Client: The target is the tellurite resistance protein TerB, from Bacteroidota.

Target sequence: MTDKEKLYETLGELMFAVAMADGMIQDAEMKTMHQILDRHPWASTIRWSFDYERAKQSSVEENYQKAIAVCHRHGPAPEYHEFIDVMQKIAEANGTVAPEEAHLIQSFSHDLTERFRRDLERFL

Starting minibinder: SREELEAQARYIDNLSEKVAAELEAIRASDPTRGARRYEAELESLRRLIEEKRKKVDRALAALQ

Folding the sequences together gives this model.
């Protein structure tokens, strides 16, 4: 599995986590996810990952922790802003962003950089 | 030690390059408010990277 394929598998996990953050996946969120994946170069990988987590009935926290761990091992990547944009669009699908969804997106943005801040703080 | 400082410099340089690539990607896109917030996190990290690189450079110079 390529690094890029692993990152987009991770996007599927993040999409599941944000869609399930308030306890259920709503029709508007599903429609938005389909629109995002339409003609996406990695659509099959993302969809497979999302469907796997949904079928497994994985928890939001489990999916988030798996995703952030992959990102931390990979390091910074130009794909991460796309991941955040996708999460934001799904959260906005219902009109207003629920507190749980907002918290998840903010946590991801912060956690992507926090490990590197910690590493640098240990340097001189 | 010199070896430790050189390892720190390599870590910082690799991180700096990757953070610059992320910032370039965001600025070439039409980001949501979420990605703009992430951009701010990256800029803060870039400033810390610059600060630490200068400290490592100074320490390496002192060993010569």
């Amino acid at each position: 599995m390529t690094d890029k394929e692993k990152l987009y598998e991770t996007l599927g996990e993040l999409m599941f986590a944000v869609a399930m953050a308030d306890g259920m996946i709503q029709d508007a969120e599903m429609k938005t996810m389909h629109q995002i994946l339409d003609r996406h170069p990695w659509a099959s990988t993302i969809r497979w990952s999302f469907d796997y987590e949904r079928a497994k009935q994985s928890s939001v926290e489990e999916n988030y922790q798996k995703a952030i761990a992959v990102c931390h091992r990979h390091g910074p990547a130009p794909e991460y802003h796309e991941f955040i944009d996708v999460m934001q669009k799904i959260a906005e699908a219902n009109g207003t962003v629920a507190p749980e969804e907002a918290h998840l997106i903010q946590s991801f943005s912060h956690d992507l950089t926090e490990r590197f801040r910690r590493d640098l703080e240990r340097f001189l | 030690s010199r070896e430790e400082l050189e390892a720190q410099a390599r870590y910082i340089d690799n991180l700096s390059e990757k953070v610059a690539a992320e910032l370039e990607a965001i600025r070439a896109s039409d980001p949501t408010r979420g990605a703009r917030r992430y951009e701010a996190e990256l800029e803060s990290l870039r400033r810390l990277i610059e600060e630490k690189r200068k400290k490592v450079d100074r320490a390496l110079a002192a060993l010569q």

Consultant: Every structure and binding effect discussed here is inferred by computation, not observed in an experiment.

Client: In the first round, is the effect of Leu15→Gly + Ile26→Thr + Leu45→Tyr on affinity positive, negative or null?

Consultant: Strongly negative, by prediction. Originally, the binder's Leu15 meets the target's Pro76, Phe116 and Leu120, Ile26 meets the target's His81, and Leu45, on the second helix, meets the target's Thr113, Phe116 and Arg117. The variant has no reliable bound position. Glycine removes a nonpolar side chain and weakens helices, threonine is more polar, and tyrosine may be too bulky, but their effects cannot be separated. The starting sequence remains the working design.

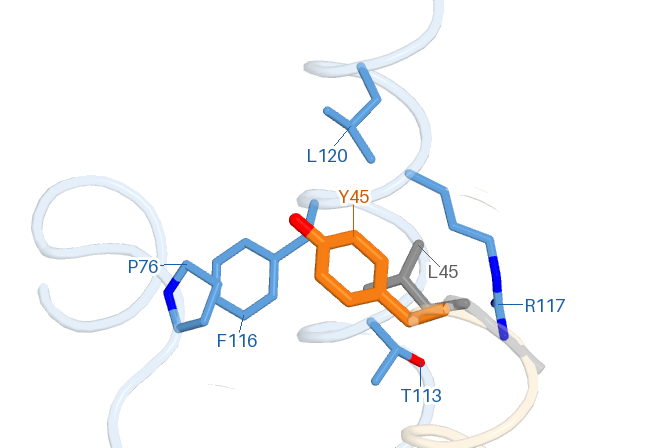
Leu45→Tyr near the target's Thr113, Phe116 and Arg117, with the old side chain gray, the new one orange and target residues blue. Dashes in these pictures mark polar contacts in a single prediction; a bond that most other predictions lack is treated as absent in the text.

Client: Assess whether Lys52→Met damages binding to the target.

Consultant: It doesn't; predicted binding is stable. This second-helix lysine rests against the target's Leu120. Methionine keeps that contact and adds the target's Phe123 and Leu124, and the binder's Val56 also reaches Leu124. The extra nonpolar contact brings no clear benefit, so lysine stays.

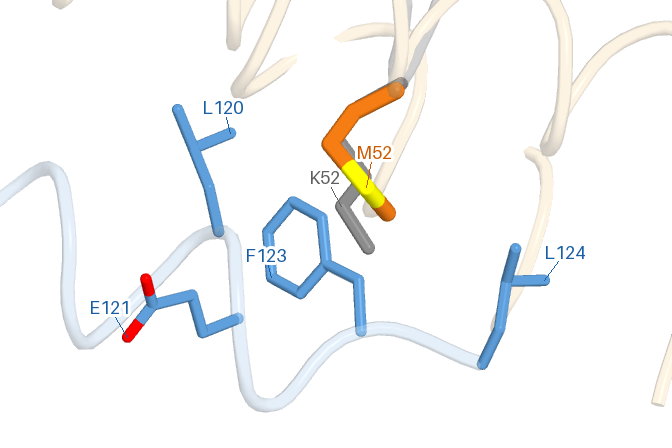
Lys52→Met beside the target's Leu120, Phe123 and Leu124.

Client: If Ile12→Phe were made, would you call the result a stronger or weaker binder?

Consultant: Weaker, in the prediction. Either side chain at this first-helix position touches the target's Leu120 and Phe123. The binder's Glu41 gains a hydrogen bond to the target's His110, but the binder's Tyr11 loses its hydrogen bond and packing with the target's Asp119. The larger ring may disturb its neighbor's fit. Isoleucine stays.

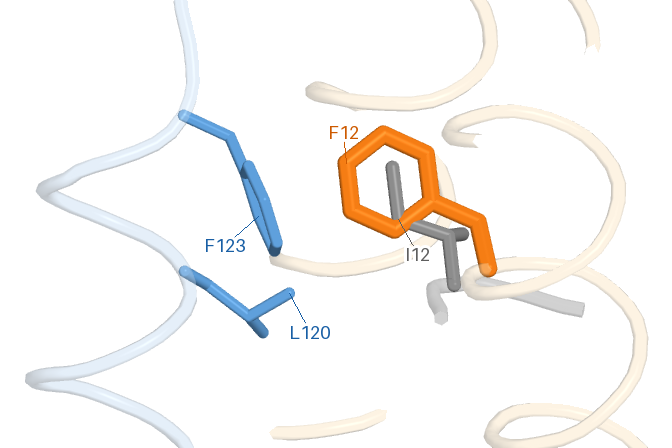
Ile12→Phe with the target's Leu120 and Phe123.

Client: Is the Val19→Ile + Ala35→Ile + Glu41→Arg variant predicted to strengthen or weaken binding?

Consultant: Predicted to weaken it. Both isoleucines add contact, Ile19 with the target's Pro76 and Ile35 with its His81 and Ile84. However, the binder's Glu41 forms a salt bridge and a backbone hydrogen bond with the target's Arg117, whereas arginine only leans on the target's His110. The binder's loop residue Thr32 also loses its hydrogen bonds to the target's Asp85. Reversing the charge is a plausible cause, though it is not tested alone. None of these is kept.

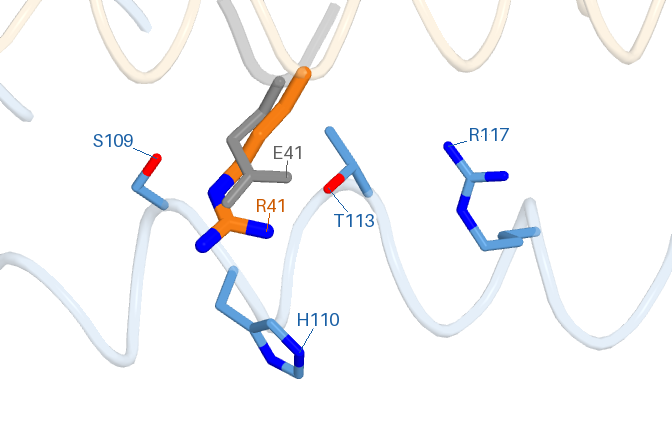
Glu41→Arg near the target's His110, Thr113 and Arg117.

Client: Does Ala25→His make this a better binder?

Consultant: No, a worse one, as modelled. This first-helix alanine touches the target's Pro78. Histidine keeps that contact and adds packing and a hydrogen bond with the target's His81, while the binder's Glu41 bonds to the target's His110. These gains do not explain the decline. Alanine stays.

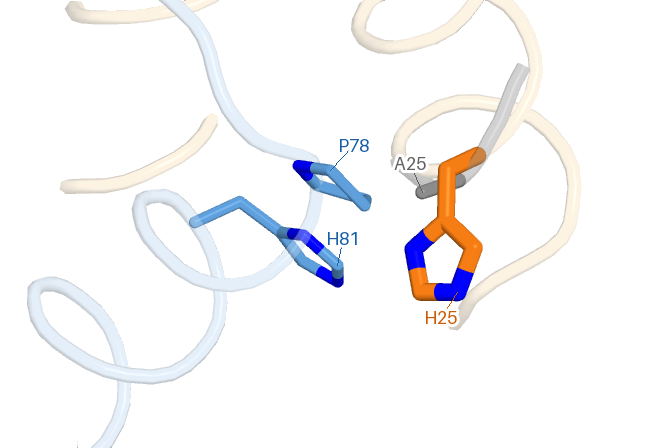
Ala25→His beside the target's Pro78 and His81.

Client: Would Tyr11→Ser + Ala35→Met + Leu48→Met hurt how this binder sticks?

Consultant: Yes, it's predicted to hurt badly. The binder's Ser11 still touches the target's Phe123 but loses tyrosine's hydrogen bond and packing with Asp119. Met35 rests on the target's His81, which alanine only grazes, and Met48 adds the target's Glu121 to leucine's contacts with Arg117 and Leu120. The binder's Ile12 also leaves the target's Leu120. Serine's short reach may matter, but blame cannot be assigned within the group, and the working design is unchanged.

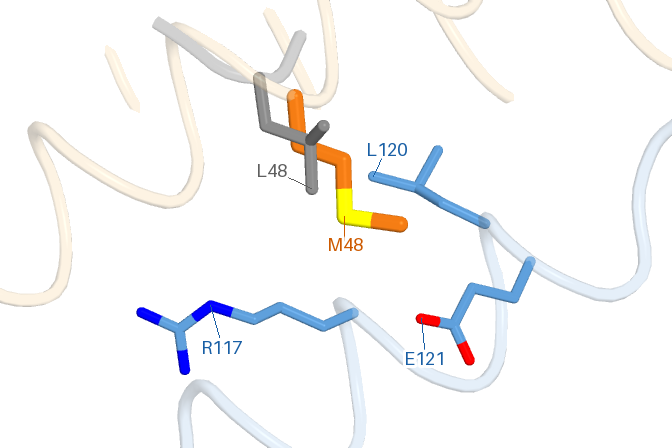
Leu48→Met with the target's Arg117, Leu120 and Glu121.

Client: Is the effect of Lys18→Trp positive, negative or null?

Consultant: Positive for predicted affinity. This first-helix lysine touches only the target's Pro76, while tryptophan lies against the target's Tyr80, His81, Leu112, Thr113 and Phe116. Its broad ring probably suits that largely aromatic and nonpolar patch. The binder also shifts: its Tyr11 and Asn14 now meet the target's Pro76 and its Glu17 meets Pro78, while its Glu22 and Ala25 leave that target loop and the adjoining proline. The Trp18 variant becomes the working design.

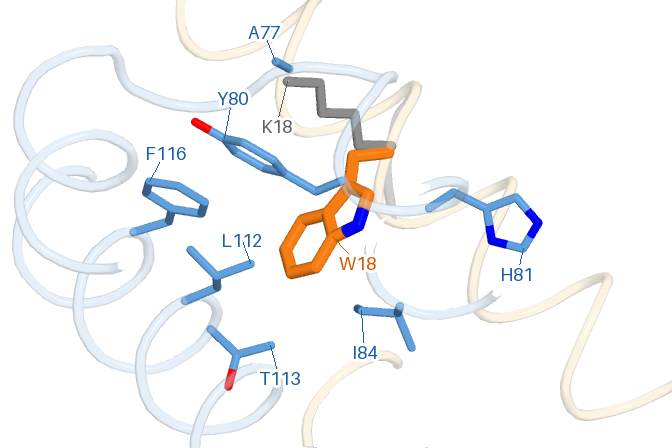
Lys18→Trp among the target's Tyr80, His81, Leu112, Thr113 and Phe116, with the old binder overlaid on the new pose.

Client: Assess whether Leu5→Ile + Ile12→Glu + Leu15→Met damages binding.

Consultant: It does; predicted binding suffers. Along the binder's first helix, Ile5 loses leucine's contact with the target's Leu124, and Glu12 only brushes the target's Leu120 and Phe123. Met15 preserves leucine's contacts with the target's Pro76, Phe116 and Leu120. A charge facing nonpolar side chains is a likely cost, though the loss at position 5 may contribute. The set is dropped.

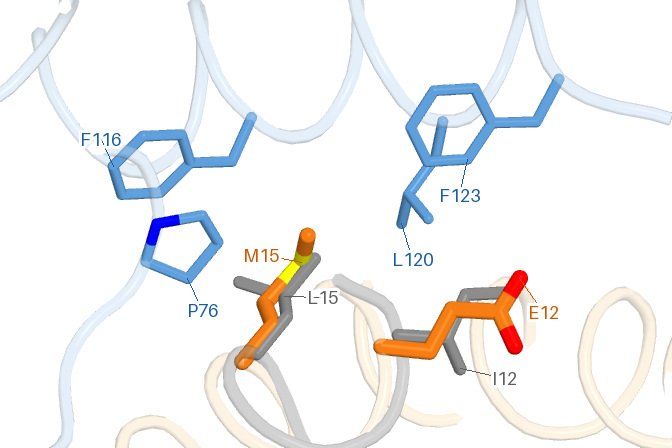
Leu15→Met + Ile12→Glu with the target's Pro76, Phe116, Leu120 and Phe123.

Client: With Ala21→Val + Leu42→Arg + Lys55→Leu, would you call the binder stronger or weaker?

Consultant: Weaker, by computation. The binder's Val21 touches the target's His81, as alanine does. Arg42 hydrogen-bonds to the target's Ser109 and Thr113, where leucine makes little contact, but Leu55 loses most of lysine's contact with the target's Leu124. The binder's Glu41 also comes close to the target's Glu114, and repulsion between them may offset the new bonds. Nothing is carried forward.

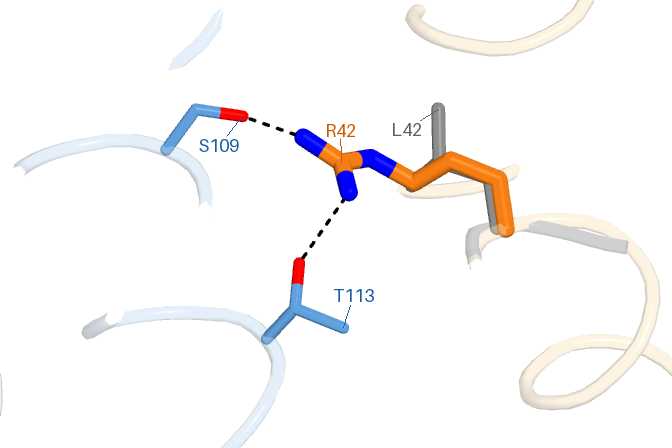
Leu42→Arg beside the target's Ser109 and Thr113.

Client: Is Ile49→Ala predicted to strengthen or weaken binding?

Consultant: Neither; predicted binding stays about the same. Both side chains only skim the target's Leu120 from the second helix, so trimming this one probably removes little of value. The working design keeps isoleucine.

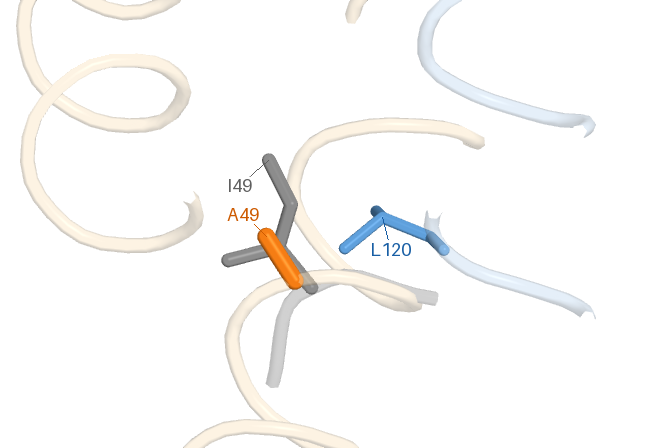
Ile49→Ala near the target's Leu120.

Client: Does Glu24→Gly make it a better binder?

Consultant: No, it's no different in the prediction. Neither residue makes lasting contact with the target. Glycine can destabilize a helix, but no cost is apparent at this first-helix site. Glutamate stays.

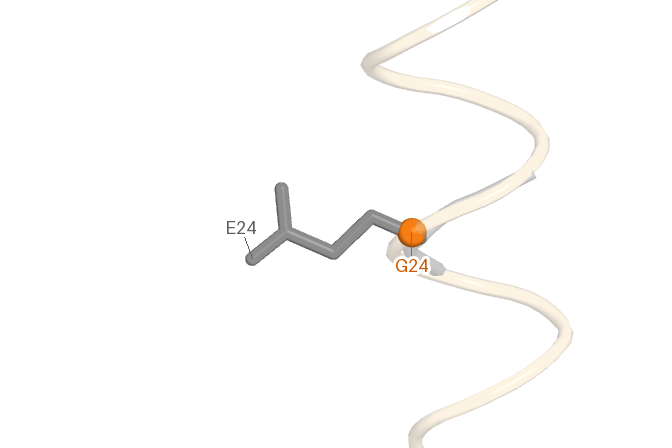
Glu24→Gly, with no target residue close enough to draw.

Client: Would Lys55→Ile hurt how it sticks?

Consultant: No, likely no real effect on predicted binding. Isoleucine touches the target's Leu124 just as lysine does, although the binder's Lys52 loses contact with the target's Phe123. Lysine's hydrocarbon stem may already supply the nonpolar surface needed here, and lysine is retained.

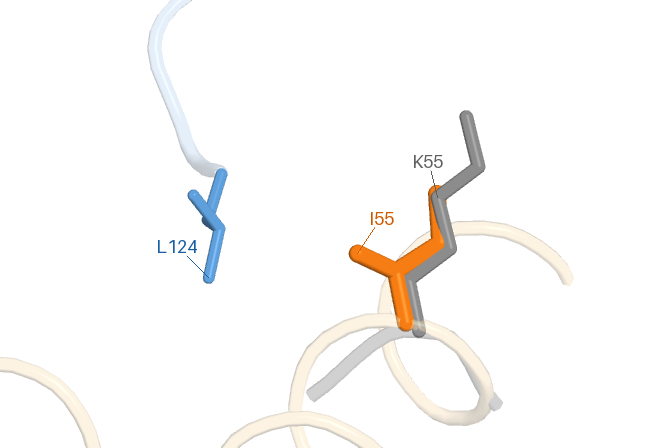
Lys55→Ile beside the target's Leu124.

Client: Is the effect of Glu22→Ser positive, negative or null?

Consultant: Negative for predicted affinity. Since the binder's shift, its Glu22 lies against the target's His81 and hydrogen-bonds to it. Serine hardly reaches that ring. With no other substitution involved, this suggests that glutamate's length and hydrogen-bonding tip are useful, and it stays.

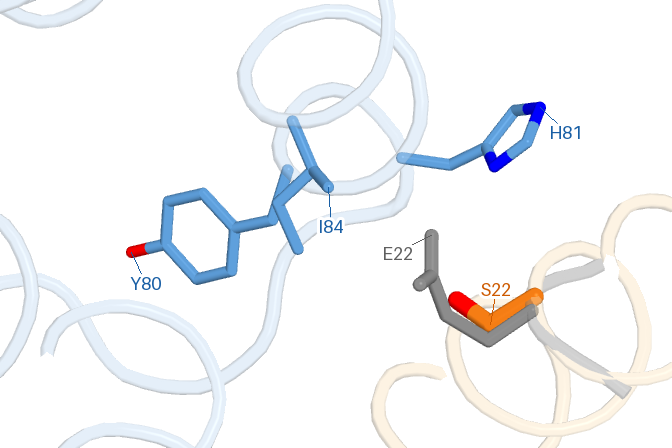
Glu22→Ser near the target's Tyr80, His81 and Ile84.

Client: Assess whether Gln8→Met + Ala21→Leu + Asp30→Glu damages binding.

Consultant: It doesn't; predicted binding improves. The binder's Met8 keeps glutamine's contact with the target's Phe123, offering the ring a less polar partner. Leu21 extends alanine's contact with the target's His81 to include Pro78. Loop position 30 stays clear of the target with either acid. Better nonpolar packing is a reasonable explanation, but no single substitution can take the credit. All three enter the working design.

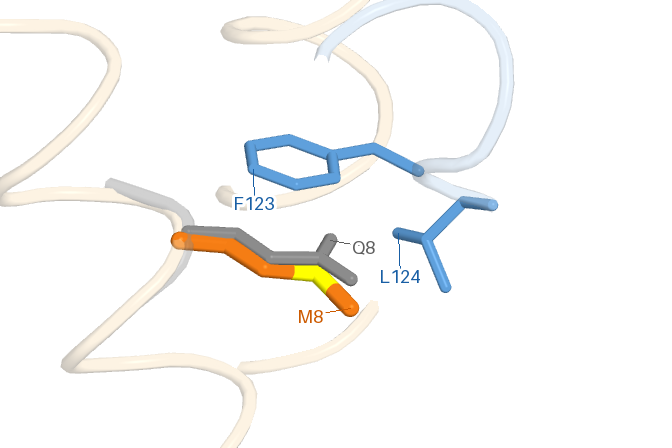
Gln8→Met with the target's Phe123 and Leu124.

Client: If Ile12→Thr + Leu15→His + Leu21→Asp were made, would the binder be stronger or weaker?

Consultant: Weaker, as modelled. The binder's Thr12 keeps the target's Phe123 but loses Leu120, and His15 retains leucine's contacts with the target's Pro76 and Phe116. Asp21 gives up the target's Pro78 and His81. The binder's Trp18 gains a hydrogen bond to the backbone of the target's Ala77, but its Tyr11, Asn14 and Glu17 lose their contacts with the target's prolines. Making this face more polar probably spoils its fit, and the set is dropped.

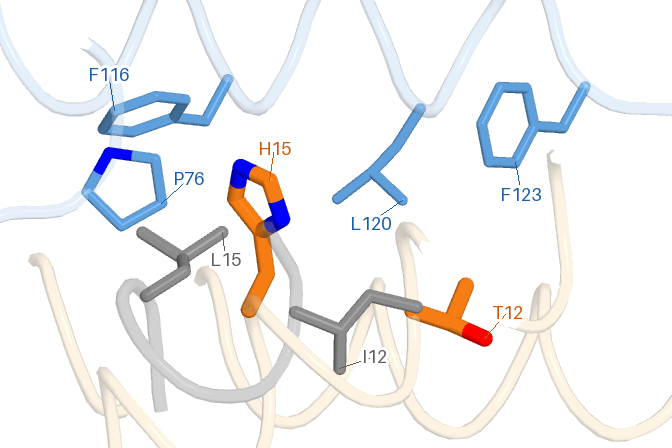
Leu15→His + Ile12→Thr with the target's Pro76, Phe116, Leu120 and Phe123.

Client: Is Glu22→Asp + Tyr38→Leu + Lys52→Arg predicted to strengthen or weaken binding?

Consultant: Predicted to weaken it. The binder's Asp22 loses the hydrogen bond to the target's His81. Leu38 adds the target's Gln106 and His110 to tyrosine's contact with Ser109. Arg52 hydrogen-bonds to the target's backbone at Leu120, Glu121 and Phe123, where lysine bonds at Phe123 and Leu124. The binder's Glu41 also loses its bond to the target's Thr113. Shortening position 22 echoes the serine result, though the other substitutions may contribute. The working design stands.

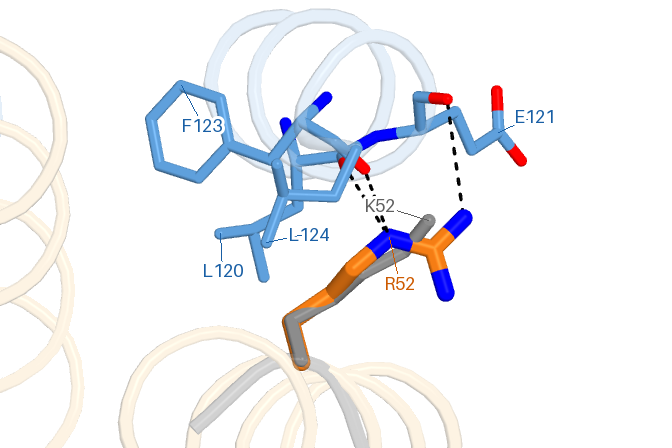
Lys52→Arg beside the target's Leu120, Glu121, Phe123 and Leu124.

Client: Which design comes out best overall?

Consultant: The one carrying Gln8→Met + Lys18→Trp + Ala21→Leu + Asp30→Glu. It is predicted to bind far better than the start, with a confidently modelled interface.

Final sequence: SREELEAMARYIDNLSEWVALELEAIRASEPTRGARRYEAELESLRRLIEEKRKKVDRALAALQ

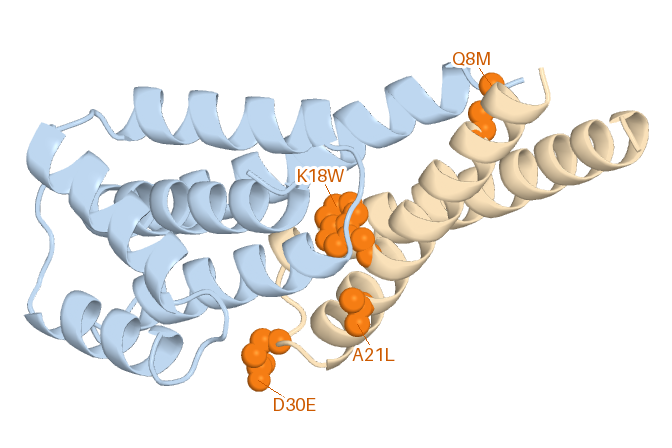
The final complex, with the target pale blue, the binder pale orange and side chains that differ from the start as orange spheres.

Client: What does this target want from a binder?

Consultant: The predictions favor a largely nonpolar first-helix face. The clearest evidence is for tryptophan at binder position 18, against the target's Tyr80, His81, Leu112, Thr113 and Phe116. Around it, the binder's Leu5, Met8, Ile12, Leu15 and Leu21 cover the target's Leu124, Phe123, Leu120, Phe116 and nearby prolines, although support for these residues comes mostly from grouped substitutions.

They also favor polar side chains long enough to reach a partner: the binder's Glu22 to the target's His81, Tyr11 to Asp119, and Glu41 to His110 and Thr113. On the binder's second helix, Leu45 and Leu48 supply packing and Lys52 bonds to the target's terminal backbone. Binder positions 24, 49, 52 and 55 each tolerate a substitution without gaining from it.

The predictions argue against phenylalanine at binder position 12, histidine at 25 and a shorter side chain at 22. Less certainly, they disfavor polar replacements at 12, 15 and 21, glycine at 15, serine at 11 and a positive charge at 41. Added contacts alone do not guarantee better predicted binding, so the advice is to match the target's nonpolar patches while preserving the hydrogen bonds around them.